Biochemist: The target is sirohydrochlorin cobaltochelatase from Acidobacteriota, and the binder is a nanobody, numbered sequentially rather than by an antibody scheme.

Target: MSVKTAIIVFAHGSSVESANEAVRSVTAAVAQSGGFGLVETAFLELASPDLPEAVARVAGKGAVHVIVAPYFLTLGIHLQRDLPRIIADILRRHPGLRIEVTEPLDGHPALRDIVLDRVKKALEC

Starting nanobody: QVQLVESGGGLVQAGGSLRLSCAASGSDPTFIRTGWYRQAPGKQRELVAAIGLLGGTTYADSVKGRFTLSRDNAKNTVYLQMNSLKPEDTAVYYCNVRLASDYWGQGTQVTVSS

This is the structural model for those sequences.
């Protein structure tokens, strides 16, 4: 029961800062709605922190278990190959840490509901 | 374990050009970020240009339009083409790659005379 779990919402990153702030807002909403006390946003590139830095932050706050939630529709072939390698490198620096990666967003039924909501609102105008 | 070999620095007149290169060696070239930082005497090290795993590029505002970062994946090498050089570009330029940690080259001096 005393296992400390951190959530990292992991996105591509953008040179457009409003896009990065939108991801940080999702992370905050996940923390509040889910009741998670230790959360971070991480970016693959173009914004801070990157994934190794975000893991170091939550491990330094006592996390022994990290759940990485990819905020991507799909990982694509390059990241499918490379994300396990990045995680393996991170684990070499944190040998007692456990890291899990959830599925990306694509295929989740909530996406249909989101798209439908947007369309319905456009039709109301 | 990653080793970085930098080249291309030197002395150049203002308005001139230099091309820096950084060849990375090691058993696995999967880098989250590759790029160049610089440090002038008495200043903190600052990002100049970087390229991410999926090709996203970042440039410091002070070099945009003058410097171009490129990557040759076959040679595991990144290049920094520096045009329209100014005396304020004078610094030691460091190659950087990122895995779980940062790895740094030894640095190459760039001096721009007025």
């Amino acid at each position: 029961m005393s296992v400390k779990t951190a959530i990292i919402v992991f996105a591509h990153g953008s040179s457009v800062e409003s896009a990065n702030e939108a991801v940080r807002s999702v992370t905050a909403a996940v923390a509040q709605s889910g009741g998670f006390g230790l959360v971070e946003t991480a970016f693959l590139e173009l914004a801070s922190p990157d994934l190794p830095e975000a893991v170091a932050r939550v491990a330094g706050k006592g996390a022994v278990h990290v759940i990485v939630a990819p905020y991507f529709l799909t990982l694509g072939i390059h990241l499918q190959r490379d994300l396990p390698r990045i995680i393996a490198d991170i684990l070499r620096r944190h040998p007692g840490l456990r890291i899990e990666v959830t599925e990306p967003l694509d295929g989740h039924p909530a996406l249909r509901d989101i798209v439908l909501d947007r369309v319905k609102k456009a039709l109301e105008c | 374990q990653v080793q970085l070999v930098e080249s291309g620095g030197g002395l150049v007149q203002a308005g001139g050009s230099l091309r820096l290169s950084c060849a990375a060696s090691g058993s696995d070239p999967t880098f989250i970020r590759t790029g160049w930082y610089r440090q002038a005497p008495g200043k903190q090290r600052e990002l100049v240009a970087a390229i991410g795993l999926l090709g996203g590029t970042t440039y410091a505002d002070s070099v945009k339009g003058r410097f171009t970062l490129s990557r040759d994946n076959a040679k595991n090498t990144v290049y920094l083409q520096m045009n329209s050089l100014k005396p304020e570009d004078t610094a030691v330029y460091y190659c950087n790659v990122r895995l779980a940690s940062d790895y740094w080259g030894q640095g190459t001096q760039v001096t721009v005379s007025s």

What is the site like?

Structural biologist: It combines target loops, carrying H12, L44, E45 and D50, with a helical surface that includes P52, D82, I86, D89, I90 and R93. The nanobody's CDR2 lies along the loops, while CDR1 and CDR3 meet the helices and form salt bridges to target D50 through their R33 and R98. All structures and outcomes here are computed, by predicting each complex and scoring its interface, rather than measured.

Biochemist: The starting design is the current lead. How does the first trial, L53->I with T58->S, compare?

Structural biologist: In CDR2, L53 has a backbone hydrogen bond to target E45 and rests against D82, while T58 grazes target L46. The pair ranks worse, with no reliable placement on the target. Isoleucine's branching near the backbone may disturb the loop, but neither edit is isolated.

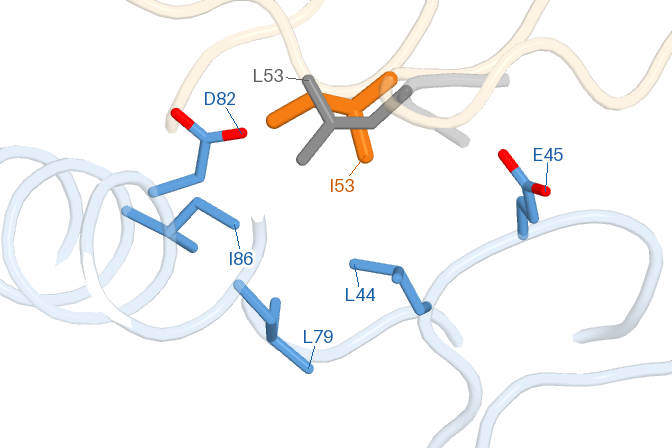
Binder edit L53->I, with the old side chain gray, the new one orange, and target residues including E45, L79 and D82 blue. These views use one predicted model apiece and draw its polar contacts as dashes; a bond that most other predictions lack is treated as absent in the text.

Biochemist: What about T30->G with G52->S?

Structural biologist: T30 in CDR1 lies against target D82, and G52 in CDR2 brushes target E45. The predicted effect is negative, and the pose is uncertain. Lost packing at binder position 30 or crowding at 52 could be responsible.

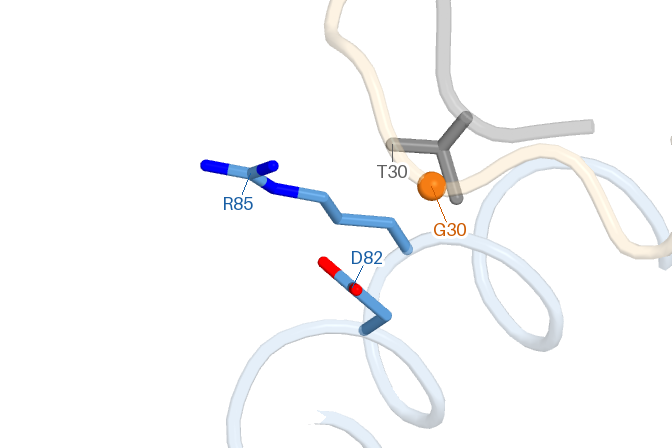
T30->G beside target D82 and R85.

Biochemist: And S101->I, in CDR3?

Structural biologist: The serine only just reaches target R93. This variant ranks lower and has no dependable pose. So marginal a contact does not explain the result.

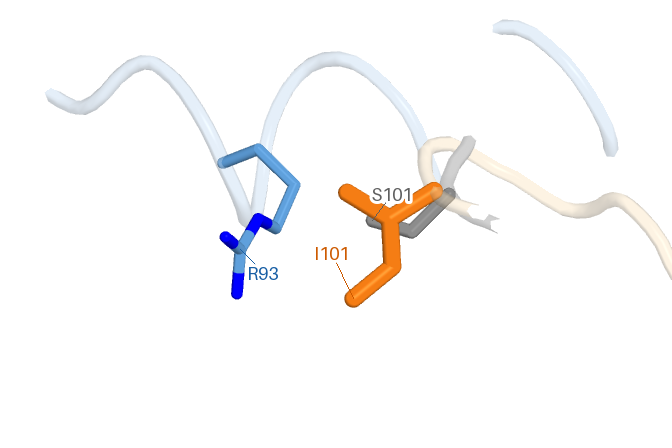
S101->I beside target R93.

Biochemist: What does T30->K do?

Structural biologist: It replaces the threonine resting on target D82, and is inferior by the score. Lysine might seem a natural partner for aspartate, but no trustworthy complex emerges. The target's nearby R81 and R85 may disfavor another positive charge.

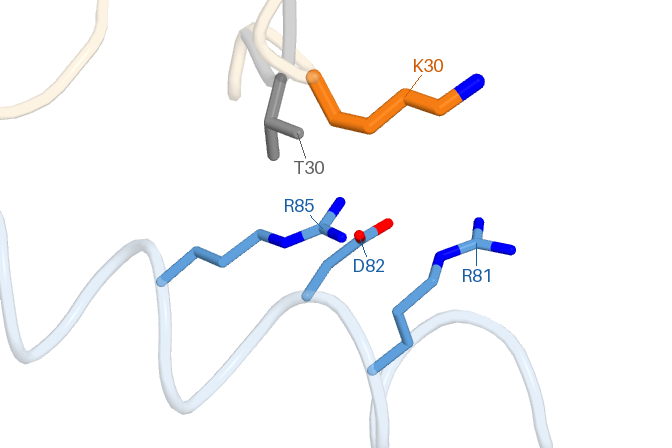
T30->K near target R81, D82 and R85.

Biochemist: How does A100->L fare?

Structural biologist: This CDR3 alanine nestles against target D89, I90 and R93. With leucine, the nanobody is less likely to bind, by the model. Its contacts are unresolved, but the space against the helix may be too shallow for leucine.

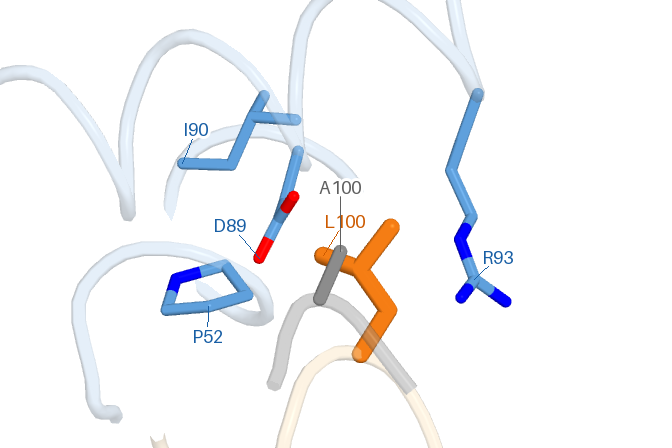
A100->L among target P52, D89, I90 and R93.

Biochemist: Next comes P29->G with A100->S.

Structural biologist: P29 in CDR1 has no consistent target contact, while A100 occupies that same helical patch. The pair ranks better and becomes the current lead. G29 also lacks a steady partner, but S100 keeps the packing and adds backbone and side-chain hydrogen bonding to target D89. A small hydroxyl group plausibly suits that carboxylate, although removing the proline may contribute too.

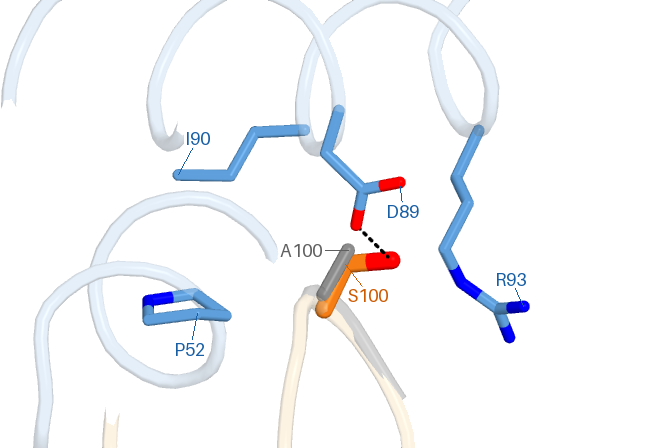
A100->S among target P52, D89, I90 and R93.

Biochemist: What happens with G56->R?

Structural biologist: G56 in CDR2 makes a backbone hydrogen bond to target E45. Arginine ranks far worse, leaving no credible pose. The turn around E45 probably depends on glycine's small size or its unusual backbone freedom.

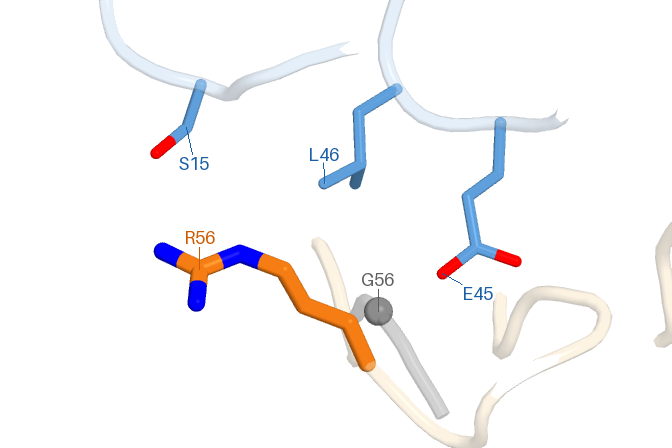
G56->R laid onto the earlier design's pose, near target S15, E45 and L46.

Biochemist: And S100->H?

Structural biologist: The serine bonds to target D89 and fits against I90 and R93. The predicted effect is strongly negative, and the binder cannot be placed with confidence. Histidine can also hydrogen-bond, so, as with leucine, bulk is the likelier problem.

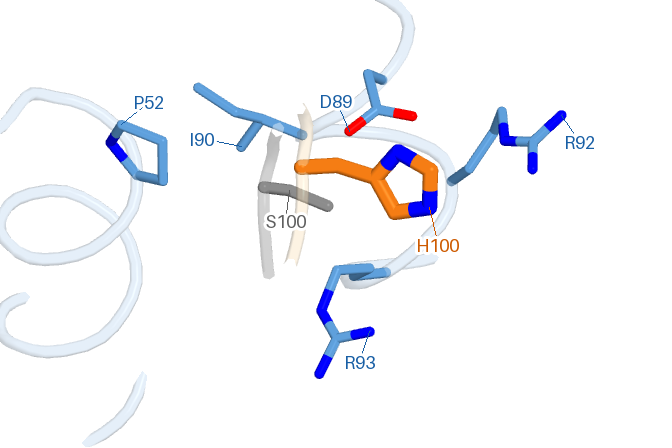
S100->H overlaid on the earlier pose, near target D89, I90 and R93.

Biochemist: What about L54->F, in CDR2?

Structural biologist: The leucine sits against target H12 and L44, with a backbone hydrogen bond to E45. Phenylalanine ranks far lower and gives no reliable contacts. Both are hydrophobic, which suggests that a broad, rigid ring fits this spot poorly.

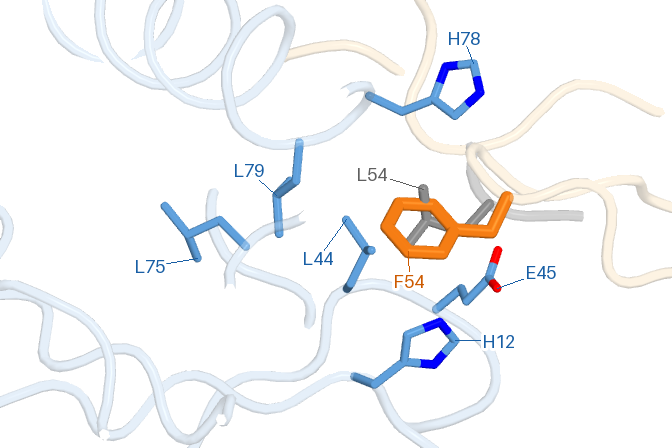
L54->F among target H12, L44, H78 and L79.

Biochemist: How do D28->N and G52->K do together?

Structural biologist: D28 in CDR1 skims target R85, and G52 lies at the edge of target E45. The variant is far inferior by the score, with an unsettled pose. Lysine may crowd CDR2, or neutralizing the aspartate may remove an attraction to target R85; this trial cannot separate them.

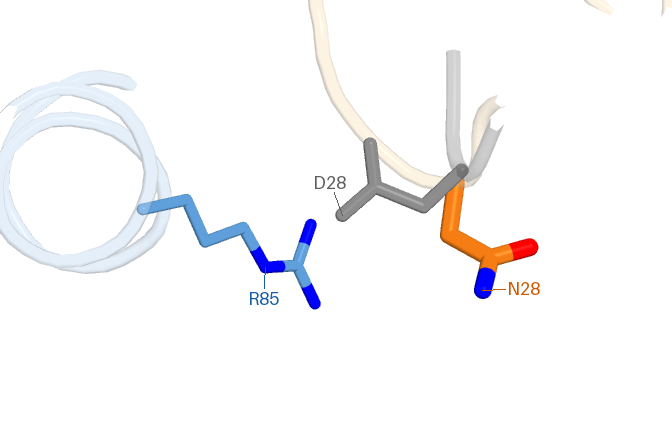
D28->N overlaid on the earlier pose, beside target R85.

Biochemist: And T30->D with R98->K?

Structural biologist: T30 contacts target D82, and R98 in CDR3 forms a salt bridge with target D50. This design is much less likely to bind, by the model, and its placement is unclear. Aspartate could repel target D82, while lysine keeps the charge but lacks arginine's reach and flat hydrogen-bonding group. Either could matter.

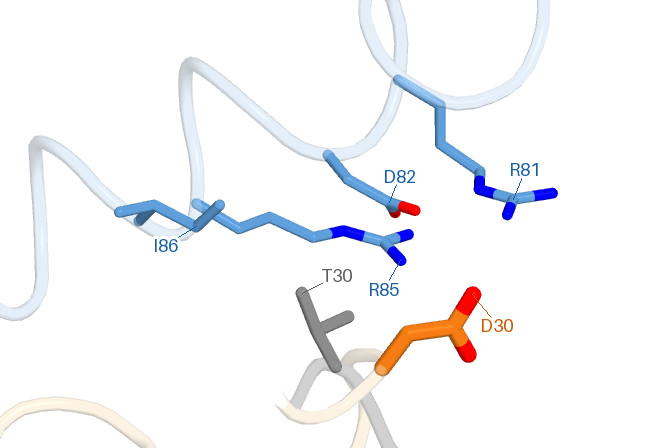
T30->D overlaid on the earlier pose, near target D82, R85 and I86.

Biochemist: What comes of F31->I?

Structural biologist: This CDR1 phenylalanine has no steady contact with the target. The edit ranks higher and joins the current lead. I31 has no steady contact either, but its neighbor T30 now reaches target I86. The benefit may be indirect, through how the loop settles.

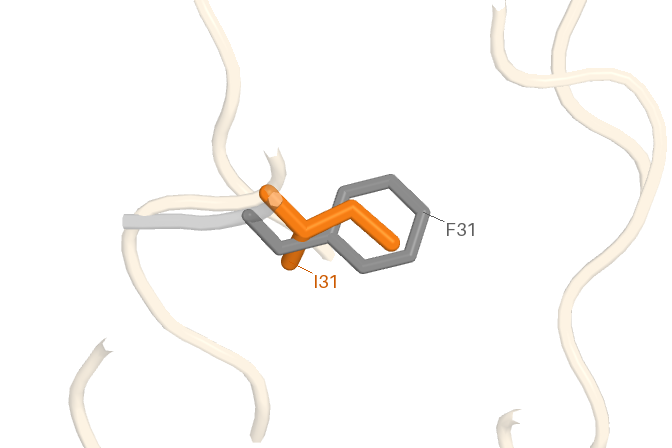
F31->I, with no target residue close enough to be drawn.

Biochemist: Next is G29->L with R98->K.

Structural biologist: G29 now grazes target R92, and R98 pairs with target D50. The combination ranks far worse, without a convincing pose. Both trials containing R98->K fall sharply, which casts suspicion on the altered salt bridge, but each includes another edit.

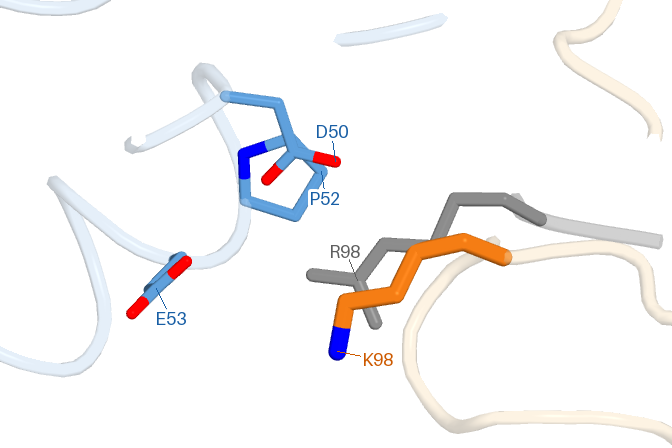
R98->K overlaid on the earlier pose, near target D50, P52 and E53.

Biochemist: What about L53->I with T58->Y?

Structural biologist: L53 still has its backbone bond to target E45 and its contact with D82, and T58 lightly meets target L46. The predicted effect is strongly negative, and no clear complex forms. Isoleucine is again a suspect, though tyrosine's bulk could also interfere.

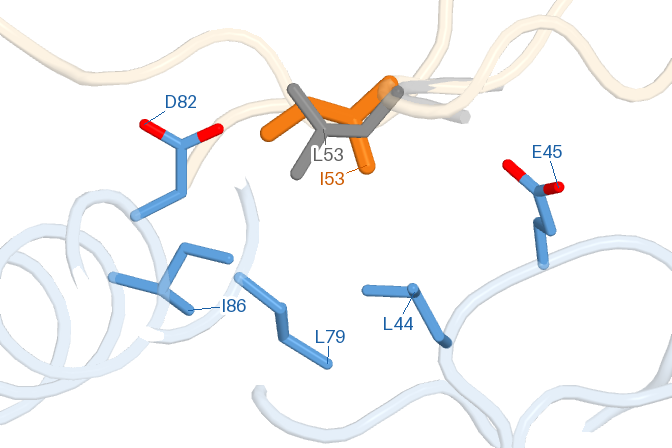
L53->I among target L44, E45, L79, D82 and I86.

Biochemist: How does S101->I do on the current lead?

Structural biologist: Here the serine rests against target R93. The ranking is essentially unchanged, so the edit is not kept. Isoleucine makes the same contact, apparently adding little. Since it ranks lower on the starting design, its effect seems to depend on the surrounding sequence.

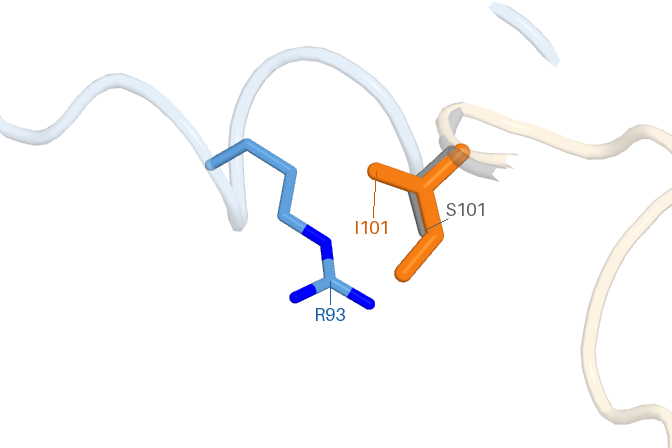
S101->I next to target R93.

Biochemist: And L54->M together with S101->I?

Structural biologist: L54 now touches target H12, L44 and H78 and keeps its backbone bond to E45; S101 lies against target R93. The pair is superior by the score and becomes the current lead. M54 retains those contacts and adds target L79. I101 stays on target R93, though binder S100 stops packing there. Because S101->I alone is neutral on the same background, methionine probably supplies the gain, its flexible chain reaching into a recess that phenylalanine may not fit.

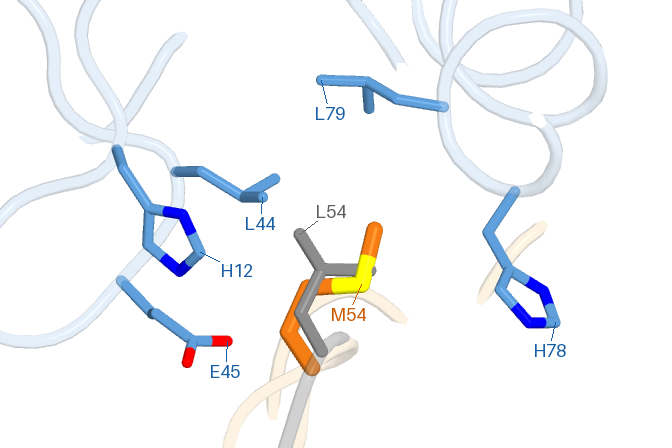
L54->M among target H12, L44, E45, H78 and L79.

Biochemist: What does G55->K do?

Structural biologist: G55 in CDR2 makes only glancing contact with target E45. Lysine ranks far lower. It still just brushes that glutamate, forming no salt bridge, and binder M54 loses contact with target H78. A side chain here may distort the turn that positions the methionine.

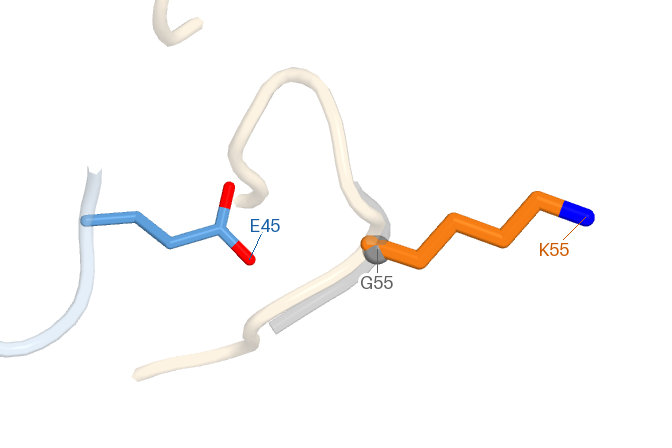
G55->K beside target E45.

Biochemist: How about T30->V with T58->Q?

Structural biologist: T30 sits against target D82 and I86, while T58 scarcely reaches target L46. The predicted effect is positive, and both edits enter the current lead. V30 adds contact with target R85, and Q58 settles against target L46, although binder L53 no longer packs against target D82. Valine is about threonine's size but nonpolar, which may suit the helix's hydrocarbon surfaces, and glutamine reaches farther. Neither can be credited alone.

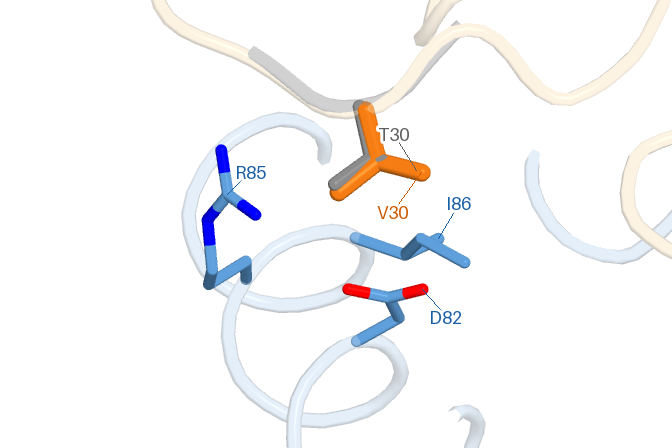
T30->V against target D82, R85 and I86.

Biochemist: And G52->R?

Structural biologist: The glycine makes faint contact with target E45. With arginine, the design is far less likely to bind, by the model, and has no dependable pose. As the variants containing serine and lysine also suggest, there may be little room for a side chain here.

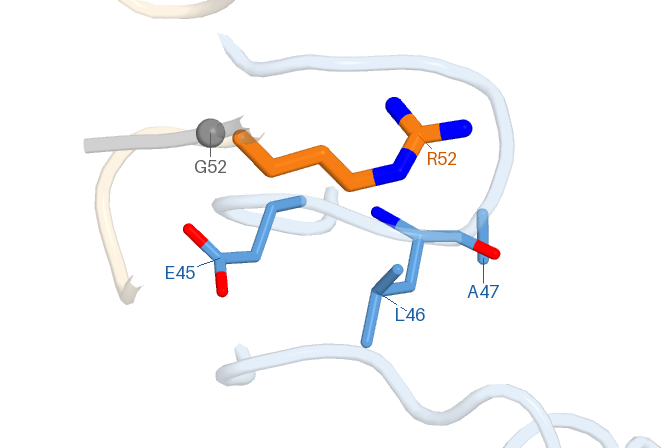
G52->R overlaid on the earlier pose, near target E45, L46 and A47.

Biochemist: Which design is best overall?

Structural biologist: The one carrying P29->G, T30->V, F31->I, L54->M, T58->Q, A100->S and S101->I. It ranks far better than the start, and its interface is predicted with confidence.

Final nanobody: QVQLVESGGGLVQAGGSLRLSCAASGSDGVIIRTGWYRQAPGKQRELVAAIGLMGGTQYADSVKGRFTLSRDNAKNTVYLQMNSLKPEDTAVYYCNVRLSIDYWGQGTQVTVSS

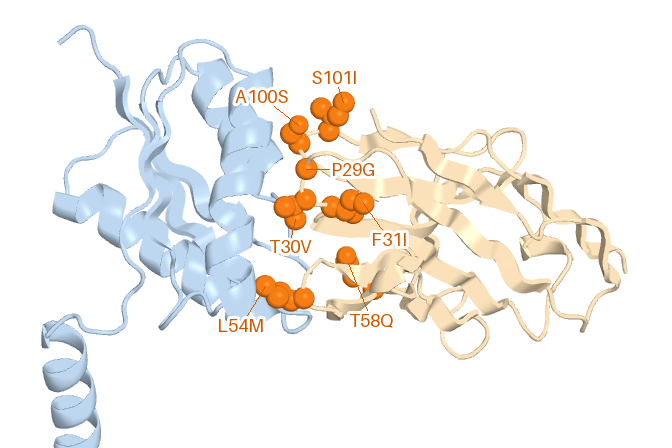
The whole final complex, with the target pale blue, the binder pale orange, and side chains that differ from the start as orange spheres.

Biochemist: So what does this target want from a binder?

Structural biologist: At the target's loops, the predictions favor backbone hydrogen bonds to E45 from binder positions 53, 54 and 56, with glycines kept at 52, 55 and 56. A flexible hydrophobic residue at 54, methionine, fits against target H12, L44 and L79, and Q58 covers target L46. Binder R33 and R98 pair with target D50.

Along the helices, they favor compact nonpolar side chains: V30 against target D82, R85 and I86, and I32 against target P52 and I86, though binder positions 32 and 33 are never varied. Position 100 suits a small polar residue, with serine hydrogen-bonding to target D89 and R93 in the final model. That arginine also packs against binder I101 and hydrogen-bonds to binder Y103.

The predictions disfavor long, positive side chains in place of the CDR2 glycines, despite the target's nearby glutamate, as well as phenylalanine at 54, bulk at 100 and lysine at 30. Glycine or aspartate at 30, isoleucine at 53 and lysine at 98 also look best avoided, though that evidence comes only from paired edits.